This chapter section follows a nanobody (VHH) modelled against the DUF3861 domain-containing protein, and asks which changes in its binding loops suited the target surface. None of what follows was tested at the bench: the structures and the outcomes alike were computed, and whether any of these designs binds is unknown. Residues were numbered sequentially along each chain.

Target sequence: MEKKTNKYKLTLEQVSVRKDDATLSEPIVLEFENHDEIFNIIEVLRKKNLFNDENQSVEFAIGLKMFSEVMLKNKTNPLFENFSPAFVEFMKKLKS
Starting nanobody: QVQLQESGGGLVQAGGSLRLSCAASERDFSLLNMGWFRQGPGKEREFAAAISWSGDSTYYADSVKGRFTISRDNDKNTVYLQMNSLKPDDTAVYYCAAVPMTFDDPPDSPDDYDYWGQGTQVTVSS

Co-folded model of the target and the binder:
């Protein structure tokens, strides 16, 4: 029996480009998992009022959880070497 | 891969105390929520205690609250379960478990934990 996880689908759709003569990129559809229930985190971060723009709490929550899940699943990757202590301190500050 | 190894189990008389240890082979131990689960004879594995990755939050099953204390030492990559006032009903195989940090409180369901130790037997005689 497959272990249950929080599973999501993200669609990234480009709606405009800065350069007038460039064409829009094809959308990306991404399926991913997370140990956290991301919609709960969005609500928590909205309540913290960390940002003036309400949508930034959503952007931040999604970005943070996608980034951190990749990091946690790839701990041996040299990119993340020596990063864990700073990330732990950041997370402590965020949750306080 | 996180490898977990429990130790400290054994035979103890009712009313006695025992301390379990769980050593983790993980460079980033401070990124893990840790939990203790137990499985008594003929029973399903059940939650006993959990401690958050930060160490700031601890949670206990009602059946052990006030008697058990979970703690962690991030310098030694170890989580502990101090068990006091032991009862025969506490007889079980005790399992250490881990799951990557969560925003919310650490989970209290076995299904939510990714990594498990082999277990250590605790037997409480009357």
């Amino acid at each position: 029996m497959e272990k249950k996880t929080n599973k999501y689908k993200l669609t990234l759709e480009q709606v405009s480009v800065r350069k007038d003569d460039a064409t829009l990129s094809e959308p990306i559809v991404l399926e991913f998992e997370n140990h956290d229930e991301i919609f709960n985190i969005i609500e928590v971060l909205r309540k913290k009022n960390l940002f003036n723009d309400e949508n930034q709490s959503v952007e931040f929550a999604i970005g943070l959880k996608m980034f951190s899940e990749v990091m946690l699943k790839n701990k041996t990757n040299p990119l993340f070497e020596n990063f864990s202590p700073a990330f732990v301190e950041f997370m402590k500050k965020l949750k306080s | 891969q996180v490898q977990l190894q429990e130790s400290g189990g054994g035979l103890v008389q009712a009313g006695g105390s025992l301390r379990l240890s769980c050593a983790a082979s993980e460079r980033d131990f401070s990124l893990l929520n840790m939990g203790w689960f137990r499985q008594g004879p003929g029973k399903e594995r059940e939650f006993a205690a959990a401690i958050s990755w930060s160490g700031d939050s601890t949670y206990y099953a009602d059946s052990v609250k006030g008697r058990f204390t979970i703690s962690r030492d991030n310098d030694k990559n170890t989580v502990y379960l101090q068990m006091n006032s032991l009862k025969p009903d506490d007889t079980a195989v005790y399992y250490c478990a881990a799951v990557p940090m969560t925003f919310d409180d650490p989970p209290d369901s076995p299904d939510d934990y990714d990594y498990w130790g082999q277990g250590t037997q605790v037997t409480v005689s009357s």

In the starting model, the three binding loops of the nanobody lay across a surface that was greasy in the middle and rich in lysine at its edges. CDR3 supplied the centre. The ring of binder F103 sat among target I41, L45, L64, M91 and L94, while its backbone hydrogen-bonded to D36 and K95. Nearby, M101 met F87 and M91, P100 lay on H35 and L72, and D114 formed a salt bridge with K3. CDR2 contributed W53, which covered V88, M91, K92 and K95. CDR1 faced the other edge: E26 paired with K75, the R27 side chain hydrogen-bonded to the K75 backbone, D28 hydrogen-bonded to S84, and L31 rested on L72 and V88.

The first candidate carried two swaps in CDR1, E to D at position 26 and S to N at position 30. E26 had formed a salt bridge with target K75, whereas S30 had only grazed V88. Together the swaps were predicted to be tolerated, with no real change from the parent sequence, which was kept. Neither new side chain settled into a reliable position. D26 kept the negative charge near K75, which may be why little was lost.

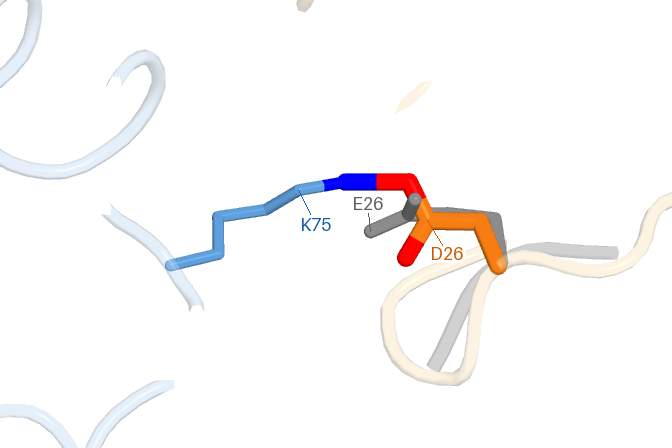
E26D in CDR1, with the old side chain in gray, the new one in orange and target K75 in blue. Each close-up shows one of several predicted models, with close polar atoms joined by dashes; the text goes by what most predictions agree on, which may be fewer bonds.

Next came E to Y at position 26, replacing the same acidic partner of K75. This was predicted to be harmless but no improvement, and the parent sequence stayed. Y26 still lay against K75 without the salt bridge, and framework residue V2 now touched K75 too, while D28 lost its contact with K75 and F103 its contact with L45. Contact between the ring and the lysine side chain probably offset the lost charge pairing.

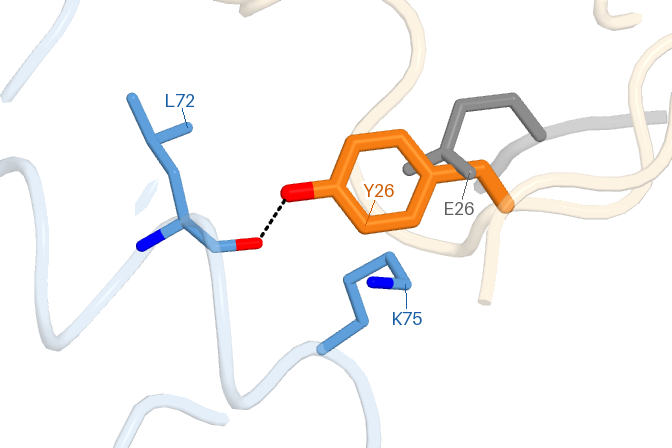
E26Y in CDR1, near target L72 and K75.

The following candidate changed F to W at position 103, in the greasy centre of the site. A predicted gain resulted, and W103 was carried forward. Its backbone hydrogen bonds to D36 and K95 remained, and its side chain now reached V44 as well as I41, L45, M91 and L94, though no longer L64. Some lighter contacts made by D28, V99 and T102 disappeared. The larger aromatic surface likely suited this hydrophobic patch.

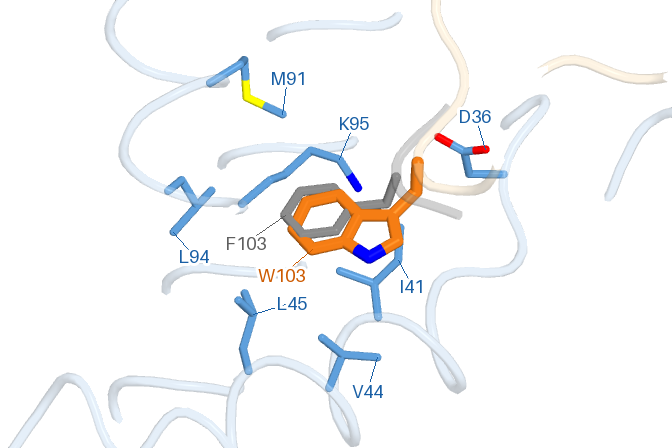
F103W in CDR3, surrounded by target D36, I41, V44, L45, M91, L94 and K95.

D to Y at position 111 was then tried in CDR3, where D111 had held no steady contact with the target. The swap was predicted to be tolerated, leaving the parent sequence in place. Y111 did gain a contact with target M1, but this brought no visible benefit, perhaps because it lay at the margin of the interface.

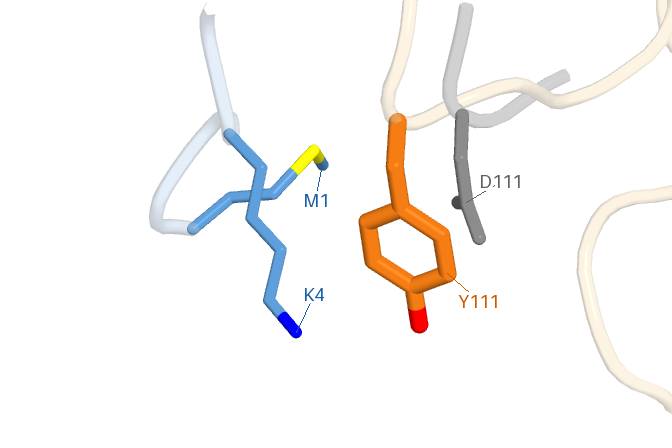
D111Y in CDR3, near target M1 and K4.

Position 26 was revisited with E to G, which removed a side chain resting on K75. Against the parent sequence this was predicted to be harmful, a plain loss, and it was dropped. Glycine has no side chain with which to cover or attract the lysine, and this is the likeliest reason.

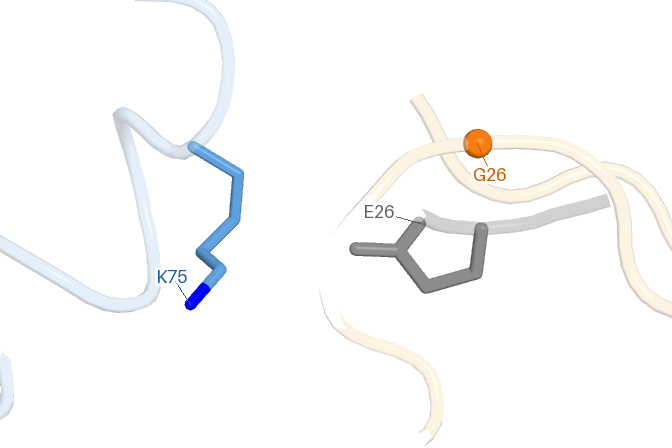
E26G in CDR1, beside target K75.

In CDR2, S to N at position 54 altered a residue that had only brushed target K92. The result was a predicted loss, so S54 was retained. N54 had no dependable placement in the model, and the contacts do not explain why the larger polar side chain fared worse.

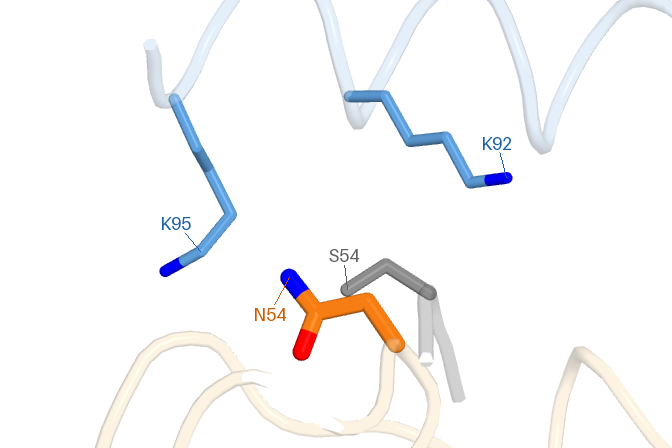
S54N in CDR2, near target K92 and K95.

Another candidate combined E to Y at position 26 with Y to L at position 115. In the parent sequence, E26 rested on K75 and Y115 scarcely reached that same lysine. The pair was predicted to be advantageous, and both swaps were carried forward. Y26 lay on K75, while L115 made no steady contact with the target. The contacts favour Y26 as the source of the gain, but the pair alone cannot settle this.

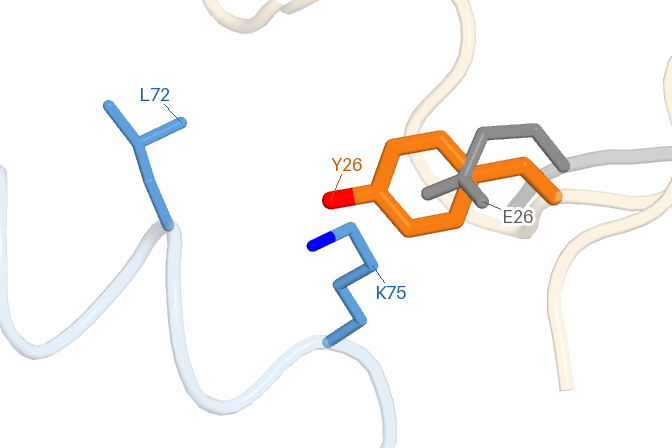
E26Y, from the candidate that also carried Y115L, near target L72 and K75.

D to S at position 28 tested the CDR1 residue that hydrogen-bonded to target S84. It was predicted to be severely damaging, and the parent sequence kept its aspartate. S28 found no reliable position and the hydrogen bond vanished. Serine is shorter and uncharged, so it was probably a poor substitute here.

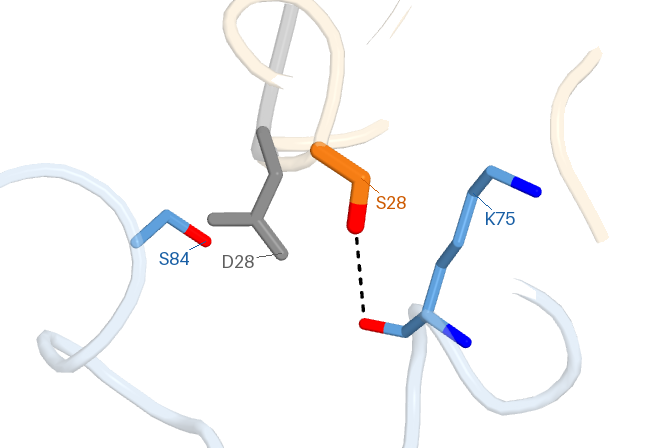
D28S in CDR1, near target K75 and S84.

At position 30, S to A replaced a small polar residue lying at the fringe of S84 and V88. The swap was predicted to be harmless, neither better nor worse than the parent sequence, and was not adopted. A30 still skimmed V88, and S54 gained a contact with K92. The serine hydroxyl therefore seemed to contribute little.

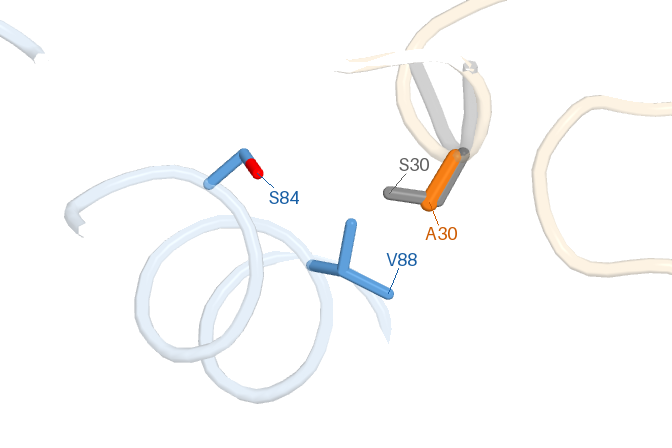
S30A in CDR1, near target S84 and V88.

R to F at position 27 removed a side chain that hydrogen-bonded to the backbones of K75 and N77 and lay against E81. A predicted loss followed, and R27 stayed. F27 touched K75, T76, F80 and E81, yet it could not replace the hydrogen bonds or offer a positive charge to E81, which likely outweighed the added greasy contact.

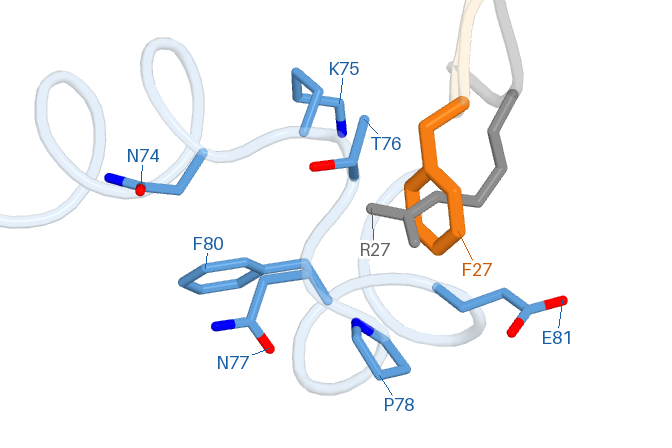
R27F in CDR1, among target N74, K75, T76, N77, P78, F80 and E81.

The swap P to D at position 100 came next, in CDR3, where proline had rested on L72. It was predicted to be helpful, and D100 joined the parent sequence. The aspartate kept the contact with L72 and added a salt bridge with K75; elsewhere, S54 met K92 and W103 met D36. The new pairing of opposite charges is the most plausible reason.

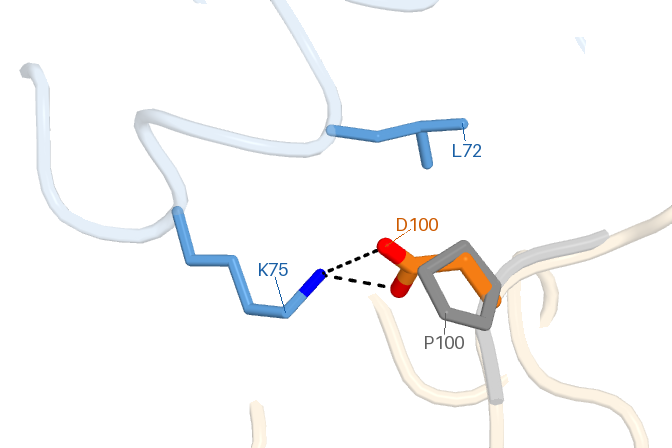
P100D in CDR3, near target L72 and K75.

Two CDR1 swaps were then made together, D to E at position 28 and S to G at position 30. D28 had hydrogen-bonded to S84, and S30 had just touched S84 and V88. The candidate showed a predicted loss and was set aside. E28 preserved the hydrogen bond to S84 and L31 gained M71, but R27 lost its hydrogen bonds to the backbones of K75 and N77. The longer acid may have disturbed its neighbour, though the pair did not isolate it.

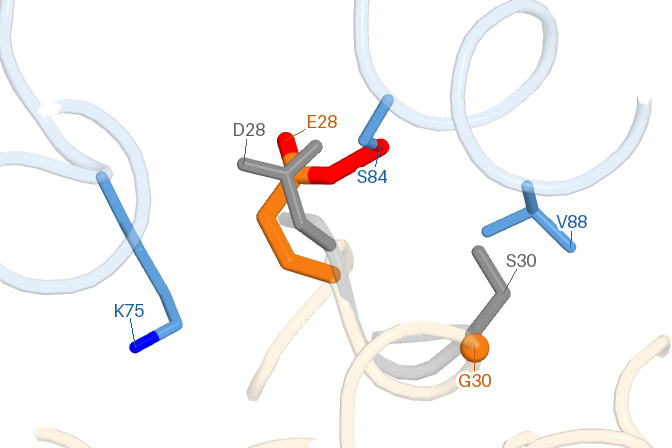
D28E and S30G in CDR1, near target K75, S84 and V88.

S to G at position 30 was also tested alone on the same parent sequence, where serine made only those marginal contacts. Alone, it was predicted to be tolerated, with no meaningful change, and S30 was kept. G30 still grazed V88. The loss seen with the pair therefore pointed to E28, or to the combination.

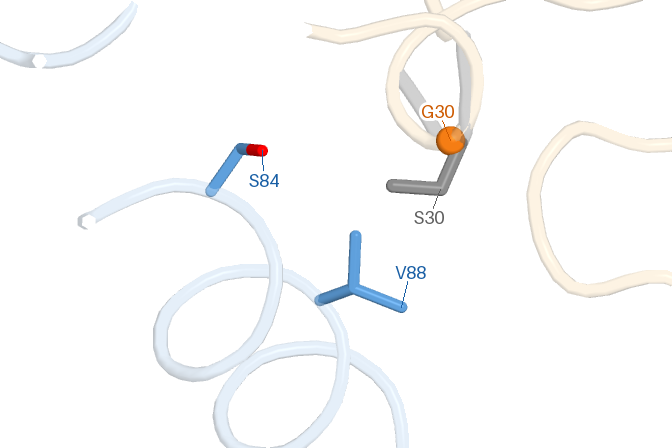
S30G in CDR1, near target S84 and V88.

D to M at position 104 changed a CDR3 residue that sat at the edge of contact with D36. The predicted loss was large, and D104 remained. M104 only skimmed D36 and K95, and neighbouring W103 lost its contact with D36. Such small changes do not account for so large an effect.

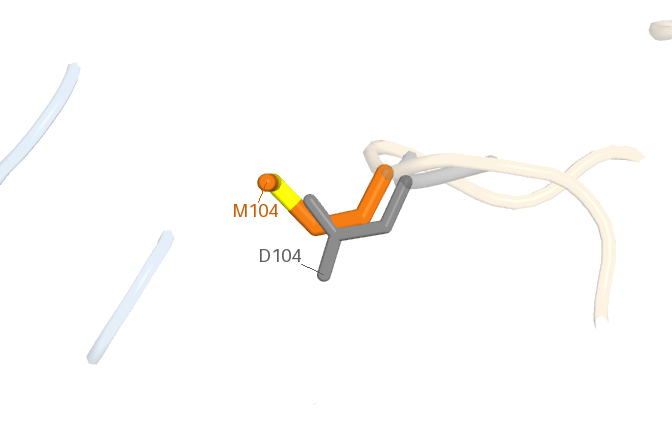
D104M in CDR3, with no target residue close enough to be drawn.

At position 100, D to E kept the negative charge but lengthened the side chain that paired with K75. Even so, it was predicted to be badly damaging, and the parent sequence was unchanged. E100 still lay on L72, but the salt bridge was gone, as was the hydrogen bond from the M101 backbone to H35. The extra length probably fitted this spot poorly.

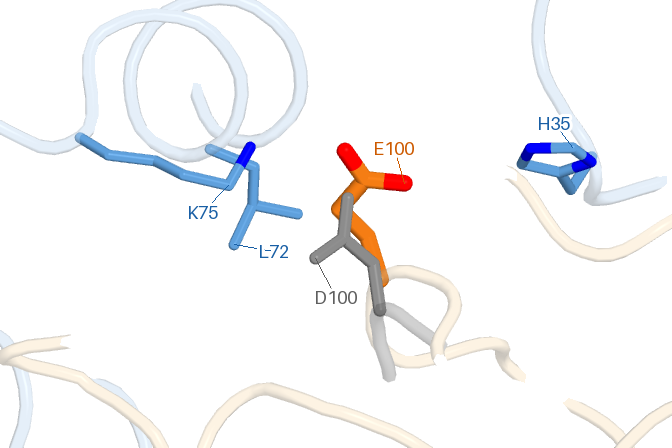
D100E in CDR3, near target H35, L72 and K75.

L to Y at position 115 restored the starting residue where leucine had made no steady contact. This brought a predicted gain, and Y115 was carried forward. The tyrosine now lay against K75, and its larger, partly polar aromatic side chain likely suited the lysine better than leucine did.

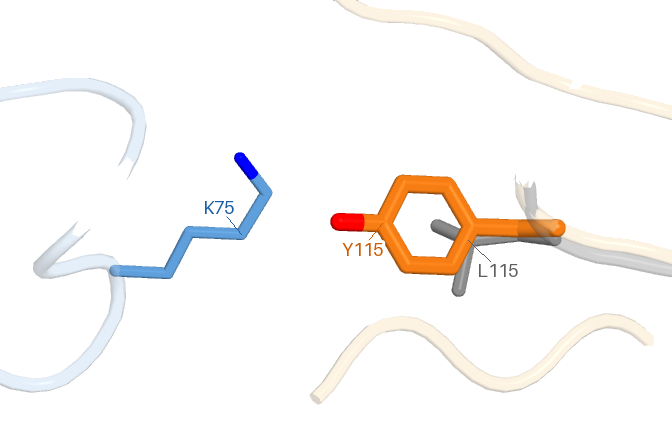
L115Y in CDR3, beside target K75.

That candidate was the best overall, with a large predicted gain over the starting design. It differed from the start by E26Y, P100D and F103W.

Final nanobody: QVQLQESGGGLVQAGGSLRLSCAASYRDFSLLNMGWFRQGPGKEREFAAAISWSGDSTYYADSVKGRFTISRDNDKNTVYLQMNSLKPDDTAVYYCAAVDMTWDDPPDSPDDYDYWGQGTQVTVSS

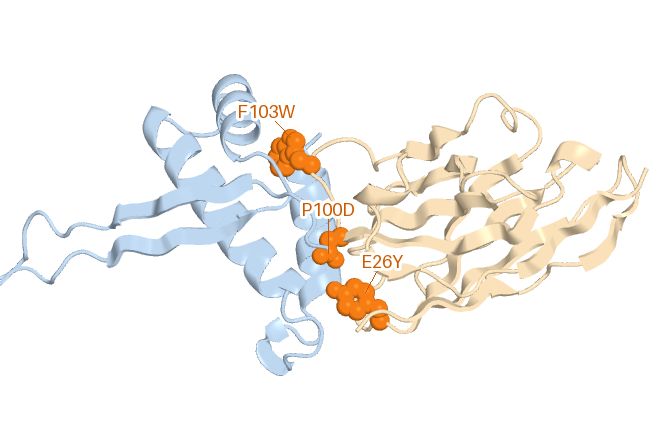
The whole final complex, with the target in pale blue, the nanobody in pale orange and the side chains that differ from the start as orange spheres.

Taken together, the predictions favor a binder that fills the greasy centre and answers the lysines around it. Position 103 wants a large aromatic, with tryptophan preferred to phenylalanine against I41, V44, L45, M91 and L94. Position 100 wants aspartate specifically, since neither proline nor the longer glutamate did as well beside K75. Position 28 also favors aspartate: serine was much worse, and glutamate was doubtful, having been tried only alongside S30G. R27 should keep its hydrogen bonds to the K75 and N77 backbones, which phenylalanine could not make. At position 26 a side chain that engages K75 is favored over glycine; tyrosine served well, though its own share of the gain was never isolated. Tyrosine is preferred to leucine at 115 in the later background. Position 30 tolerated alanine and glycine, so it offers little leverage. S54 and D104 are best left alone, although their contacts do not show why.